# Mutations in a minibinder against a peptide synthetase carrier domain

The target was the carrier domain of nonribosomal peptide synthetase 1 from Ajellomyces capsulatus.

Target sequence: EPQSERERQLAHLWKCLFGAEAEIDVQSNFFDLGGDSLMAMKLVAAARAENLLTSVADIFRHPTLAELAITLKHSD

Starting binder sequence: SARRRALLAALAIYKDNLRQLQNLYSEMVAKGENGAEDQRTKAFAIKGIRKNQRQIRKVKRRLAGLPPNPADDDND

The two are predicted to dock like this:
């Protein structure tokens, strides 16, 4: 699947978590935006609702939007 | 009861988050991951571990019918 599609999906989820006015691009870092372990839990749940699989560990290992998008998998 | 079931569900989520963060931290230490980004990830993992442990204590006290412990409020 195209990586740019995954980046767009993830950016949407991040805007939902960090606020619609957040300036999110492919170099944005989850921790720089104020993310923490509890926010990561919320991201995992939000992604799951859209059939995207990630984990708190993956978010921490790959905190930029571009890096995390590479790790996303589609559930089904 | 619905209240008890919600508390048990929250407890399970916090424990799973704690487990993932502990495993991440242990793996990074075992692999000797000590670069600047690695140190930052480890610091956020430690903060996350502490935060989840506090939440677990709070939920366990509520399940036991005990009043809030002020010591659990003195955290990040």
């Amino acid at each position: 699947e195209p990586q740019s599609e995954r980046e767009r999906q993830l950016a949407h989820l991040w805007k939902c978590l960090f606020g619609a006015e957040a300036e999110i691009d492919v170099q944005s870092n989850f921790f720089d935006l104020g993310g923490d372990s509890l926010m990561a839990m919320k991201l995992v749940a939000a992604a799951r609702a859209e059939n995207l699989l990630t984990s708190v560990a993956d978010i921490f290992r790959h905190p930029t939007l571009a890096e995390l998008a590479i790790t996303l998998k589609h559930s089904d | 009861s619905a209240r008890r079931r919600a508390l048990l569900a929250a407890l399970a989520i916090y424990k799973d988050n704690l487990r993932q963060l502990q495993n991440l931290y242990s793996e990074m230490v075992a692999k000797g991951e000590n670069g600047a980004e690695d140190q930052r990830t480890k610091a956020f993992a430690i903060k996350g571990i502490r935060k989840n442990q506090r939440q677990i204590r709070k939920v366990k006290r509520r399940l036991a019918g005990l009043p809030p412990n002020p010591a659990d409020d003195d955290n990040d």

All structures and outcomes were computational predictions, and none was confirmed by experiment.

## Contacts around target Ser37, Met41 and Phe60

The first candidate, Asn52Leu, replaced a residue on binder helix 2 that hydrogen-bonded to target Ser37. In this variant, the predicted interaction was greatly weakened, and the starting design remained the parent sequence. No reliable complex emerged, possibly because leucine cannot supply that hydrogen bond.

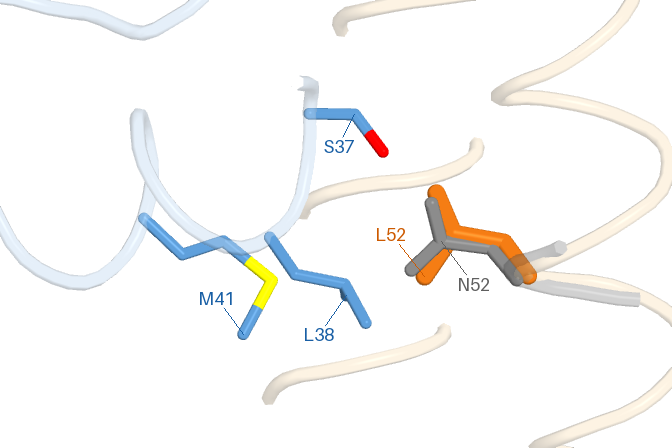
Asn52Leu overlaid on the earlier pose, with the old side chain gray, the new one orange, and target Ser37, Leu38 and Met41 blue. Here and below, any dashes link polar atoms that lie close in one sampled model; some don't hold up in repeat predictions, and the text doesn't count them.

Phe44Arg changed a helix 2 residue that rested against target Phe31 and Phe60. The swap was predicted to give a far stronger binder, which became the parent sequence. Arginine kept both contacts, binder Gln20 reached target Val56, and binder Arg40 lost its salt bridge to target Asp32. The site may suit a polar side chain despite its aromatic neighbours.

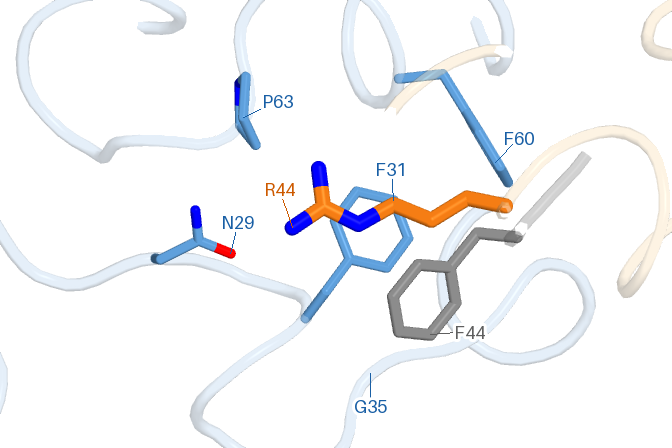
Phe44Arg beside target Phe31, Phe60 and Pro63.

Ile13Ala shortened a helix 1 side chain lying against target Met41. Predicted affinity rose above that of the parent sequence, and the mutation was kept. Alanine only grazed the methionine, but binder Gln20 gained a hydrogen bond to the backbone of target Val56, suggesting that less bulk let the helix settle better.

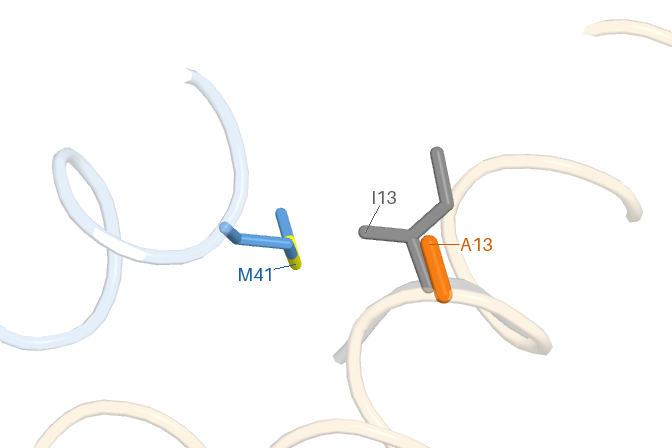
Ile13Ala beside target Met41.

Arg44Ile replaced the arginine contacting target Phe31 and Phe60. The modelled interaction was much weaker, so arginine stayed. Isoleucine touched both rings and the salt bridge from binder Arg40 returned, but binder Thr41 left target Phe60, and binder Glu33 lost a salt bridge to target Arg61. A hydrophobic residue again seemed ill-suited here.

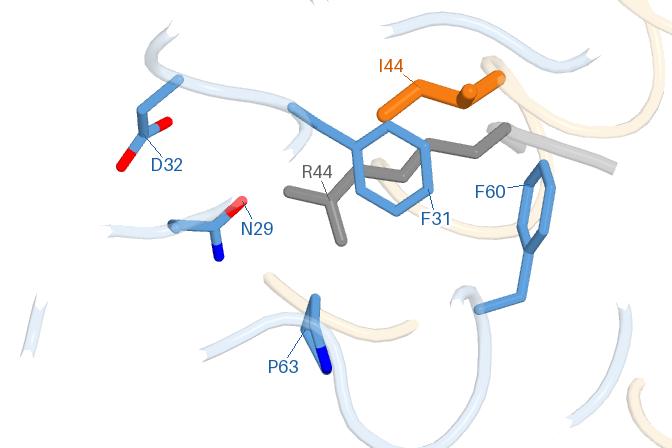
Arg44Ile beside target Phe31, Asp32 and Phe60.

Asn17Ala+Glu37Arg altered both helices. On helix 1, Asn17 had hydrogen-bonded to the backbone of target Ser37 and touched target Met41 and Val56, while Glu37 on helix 2 had only brushed target Pro63. The pair gave a stronger predicted binder and was carried forward. Ala17 kept just the methionine contact, whereas Arg37 formed a hydrogen bond to the backbone of target Arg61 and a salt bridge with target Glu67. These bonds plausibly helped, although neither mutation was assessed alone.

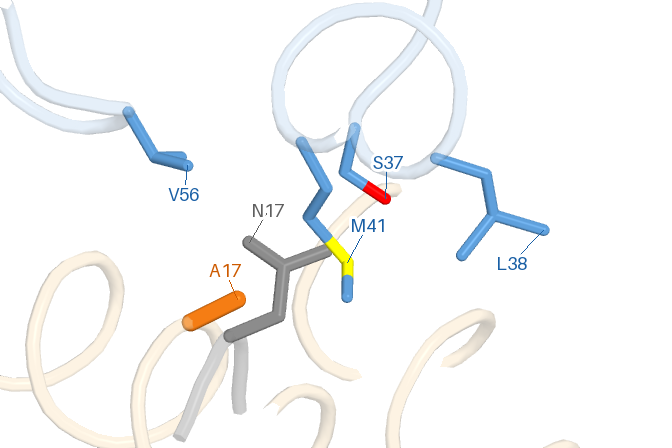
Asn17Ala beside target Ser37, Met41 and Val56.

## Charged sites at target Arg61 and Asp36

Met28Leu changed a helix 1 residue in marginal contact with target Arg61. Computed affinity stayed about level with the parent sequence, which was retained. Leucine made no consistent contact, suggesting that this position contributed little.

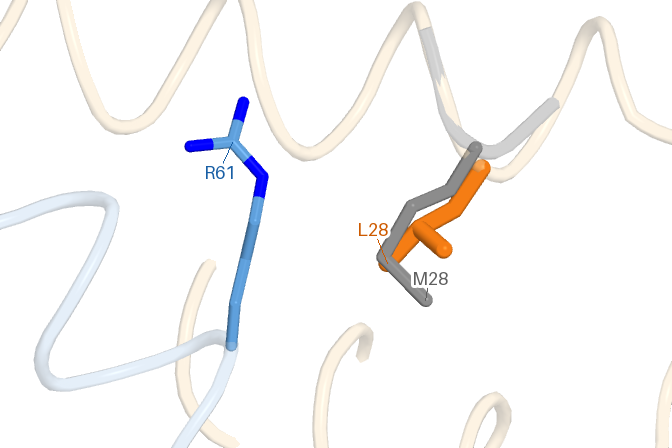
Met28Leu near target Arg61.

Glu33Arg reversed the charge of a binder loop residue paired with target Arg61. The predicted interaction was essentially preserved, and the mutation was not adopted. The salt bridge disappeared, but binder Lys31 also no longer sat near that target arginine, so reduced repulsion may have offset the loss.

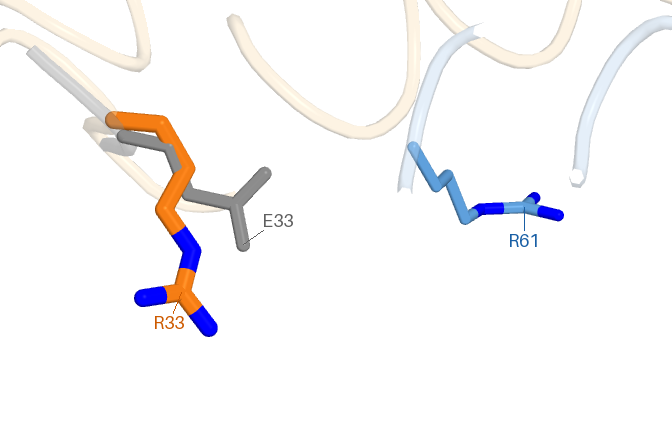
Glu33Arg near target Arg61.

Lys51Arg altered a helix 2 residue that formed a salt bridge with target Asp36 and leaned on target Leu38. The swap left an equally good binder in the prediction, and lysine was kept. Arginine maintained both interactions and also packed against the aspartate, so either long, positive side chain appeared adequate.

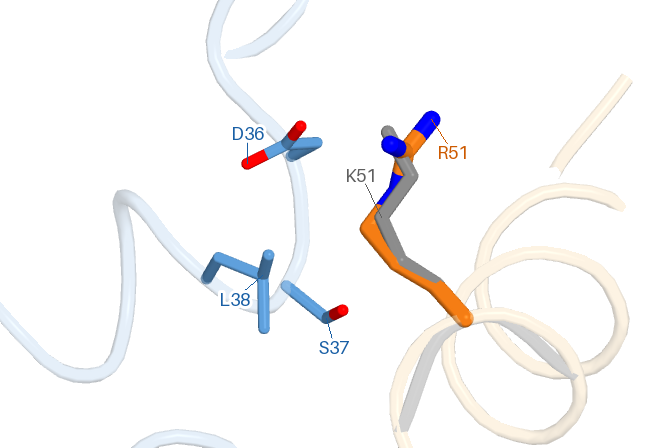
Lys51Arg beside target Asp36 and Leu38.

## Packing along target Leu38, Val56 and Phe60

Tyr14Trp+Arg37Met replaced the helix 1 tyrosine lying on target Leu38 and Met41, together with the arginine bonded to target Arg61 and Glu67. Predicted affinity sank far below that of the parent sequence, and both mutations were dropped. Trp14 kept the tyrosine's partners, while Met37 had no stable contact. The lost polar bonds were a likely cause, though a cost from the larger ring could not be excluded.

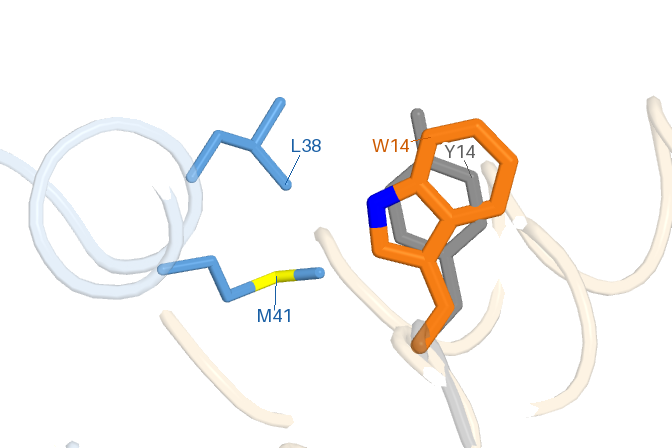
Tyr14Trp beside target Leu38 and Met41.

Leu24Trp enlarged a helix 1 residue seated against target Phe60 and Arg61. The computed interaction was sharply weakened, and leucine stayed. Tryptophan touched the same residues, but target Arg61 lost its bonds to binder Glu33 and Arg37. The bulky ring probably disturbed this region, and a new salt bridge from binder Arg44 to target Asp32 did not compensate.

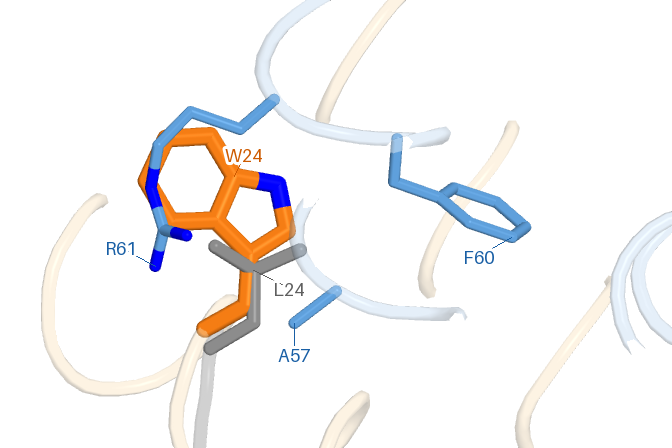
Leu24Trp beside target Ala57, Phe60 and Arg61.

Ala45Thr+Gln55Lys changed helix 2, where Ala45 lightly touched target Phe60 and Gln55 lay against target Leu38. The pair was predicted to leave a much weaker binder and was discarded. Both new residues kept those contacts, while binder Lys31 and Glu33 disengaged from target Arg61. That shift had also occurred in neutral candidates, so the contacts did not explain the result.

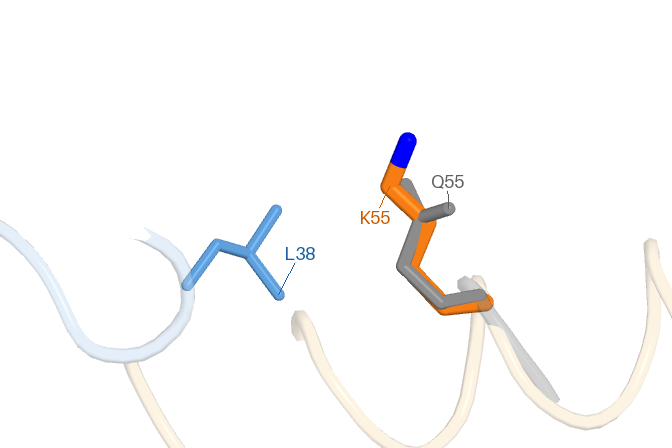
Gln55Lys beside target Leu38.

Gln20Met+Lys51Phe replaced the helix 1 glutamine that hydrogen-bonded to the backbone of target Val56 and Ala57, and the lysine contacting target Asp36 and Leu38. Expected affinity fell far below that of the parent sequence, which stood. Met20 packed against target Met41 and Val56, Phe51 found no steady partner, and binder Tyr14 and Leu21 lost some of their packing. Hydrophobic contact apparently could not replace the polar bonds, although each mutation's share was unresolved.

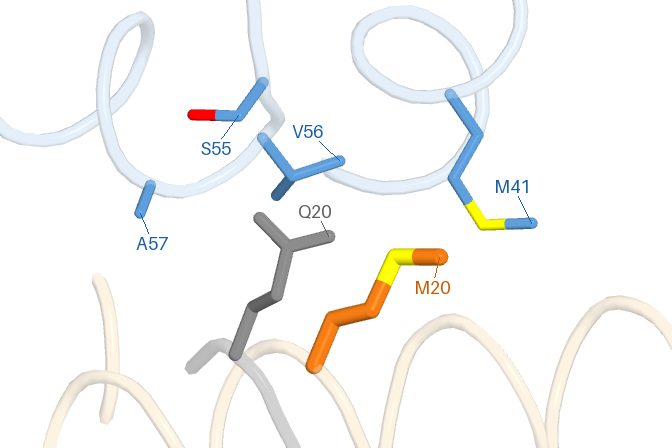
Gln20Met beside target Met41, Val56 and Ala57.

## Target Phe60 and the surrounding polar contacts

Arg44Asn put a short, neutral residue where arginine met target Phe31 and Phe60. The modelled interaction was preserved, and the parent sequence was unchanged. Asparagine contacted both rings, and binder Arg40 regained its salt bridge to target Asp32. Since phenylalanine and isoleucine had the same contacts yet fared much worse, polarity seemed to matter more than charge or length.

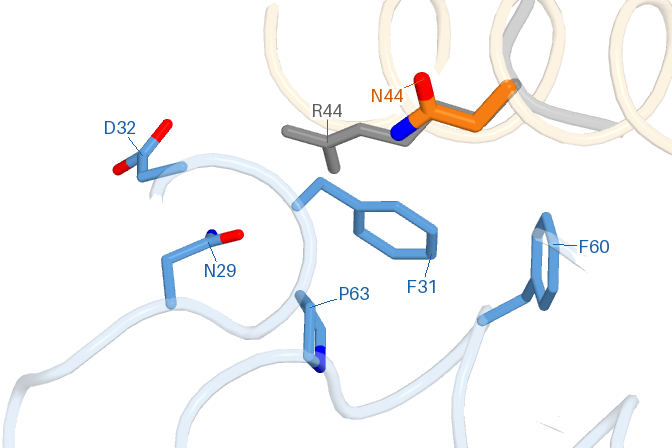
Arg44Asn beside target Phe31, Asp32 and Phe60.

Leu21Trp enlarged a helix 1 residue nestled against target Val56 and Phe60. The swap gave a far weaker predicted binder and was rejected. The binder could not be placed with confidence, perhaps because the site had no room for an indole ring.

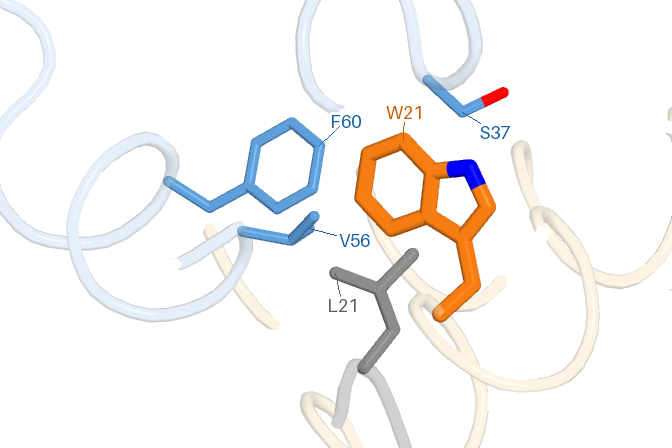
Leu21Trp near target Ser37, Val56 and Phe60.

Leu24Asp introduced a charge where leucine touched target Phe60 and Arg61. Predicted affinity dropped far below that of the parent sequence, so leucine was again retained. No dependable binding arrangement was found. Together with the tryptophan result, this suggested a need for a medium-sized hydrophobic residue, even beside a positive target side chain.

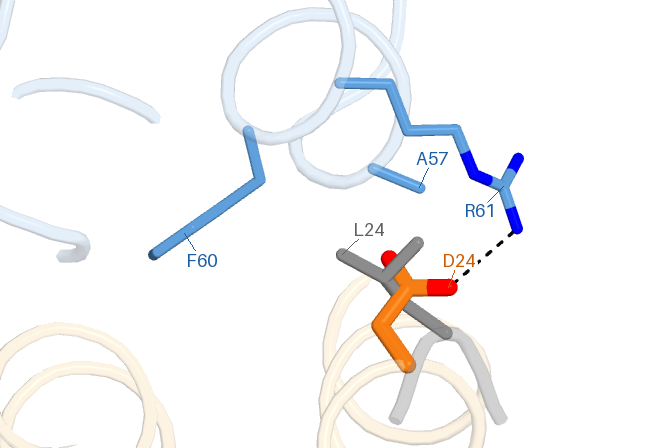
Leu24Asp near target Ala57, Phe60 and Arg61.

Arg37Lys+Asn52Asp exchanged the arginine bonded to target Arg61 and Glu67, and the asparagine bonded to target Ser37. The predicted interaction was weakened, and neither mutation was kept. Lys37 retained the salt bridge but hydrogen-bonded to target His62 instead of Arg61, and Asp52 still bonded to the serine. Binder Gln20 lost its hydrogen bonds to the target backbone, which may have contributed, though neither mutation could be singled out.

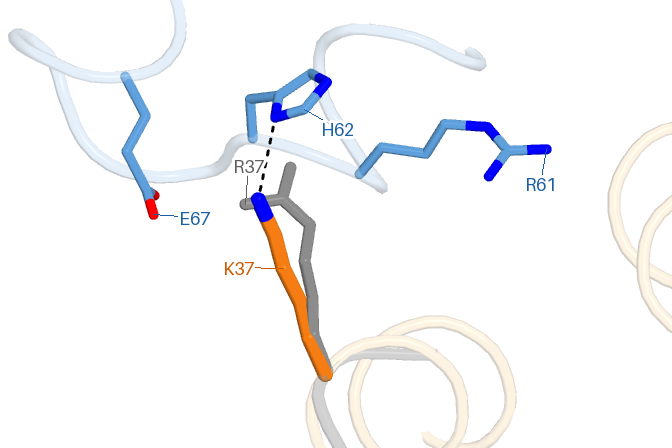
Arg37Lys beside target Arg61, His62 and Glu67, with the old binder overlaid on the new pose.

## The interface as a whole

The best design carried Ile13Ala+Asn17Ala+Glu37Arg+Phe44Arg. Its complex was confidently modelled, and it was predicted to bind far better than the starting design.

Final binder sequence: SARRRALLAALAAYKDALRQLQNLYSEMVAKGENGARDQRTKARAIKGIRKNQRQIRKVKRRLAGLPPNPADDDND

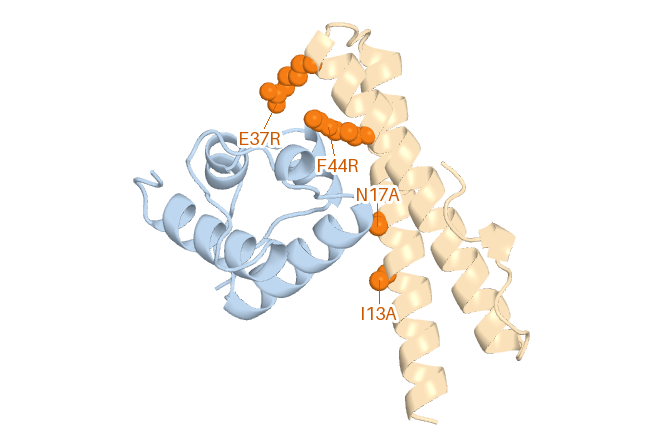
The final complex, with the target pale blue, the binder pale orange and the side chains that differ from the start as orange spheres.

On binder helix 1, the predictions favored compact hydrophobic packing: Leu21 and Leu24 against target Phe60, and a small residue at position 13 beside target Met41. Tyr14 and Ala17 also lay on that methionine, and Gln20 bonded to the target backbone, although these positions were only changed in paired mutations.

On binder helix 2, they favored polar side chains: arginine or asparagine at 44, lysine or arginine at 51 facing target Asp36, asparagine at 52 for target Ser37, and probably arginine at 37 for target Arg61 and Glu67. Binder positions 28 and 33 tolerated the substitutions tried. The predictions disfavored tryptophan at 21 or 24, aspartate at 24, hydrophobic residues at 44 or 52, and combinations that exchanged polar bonds for nonpolar side chains.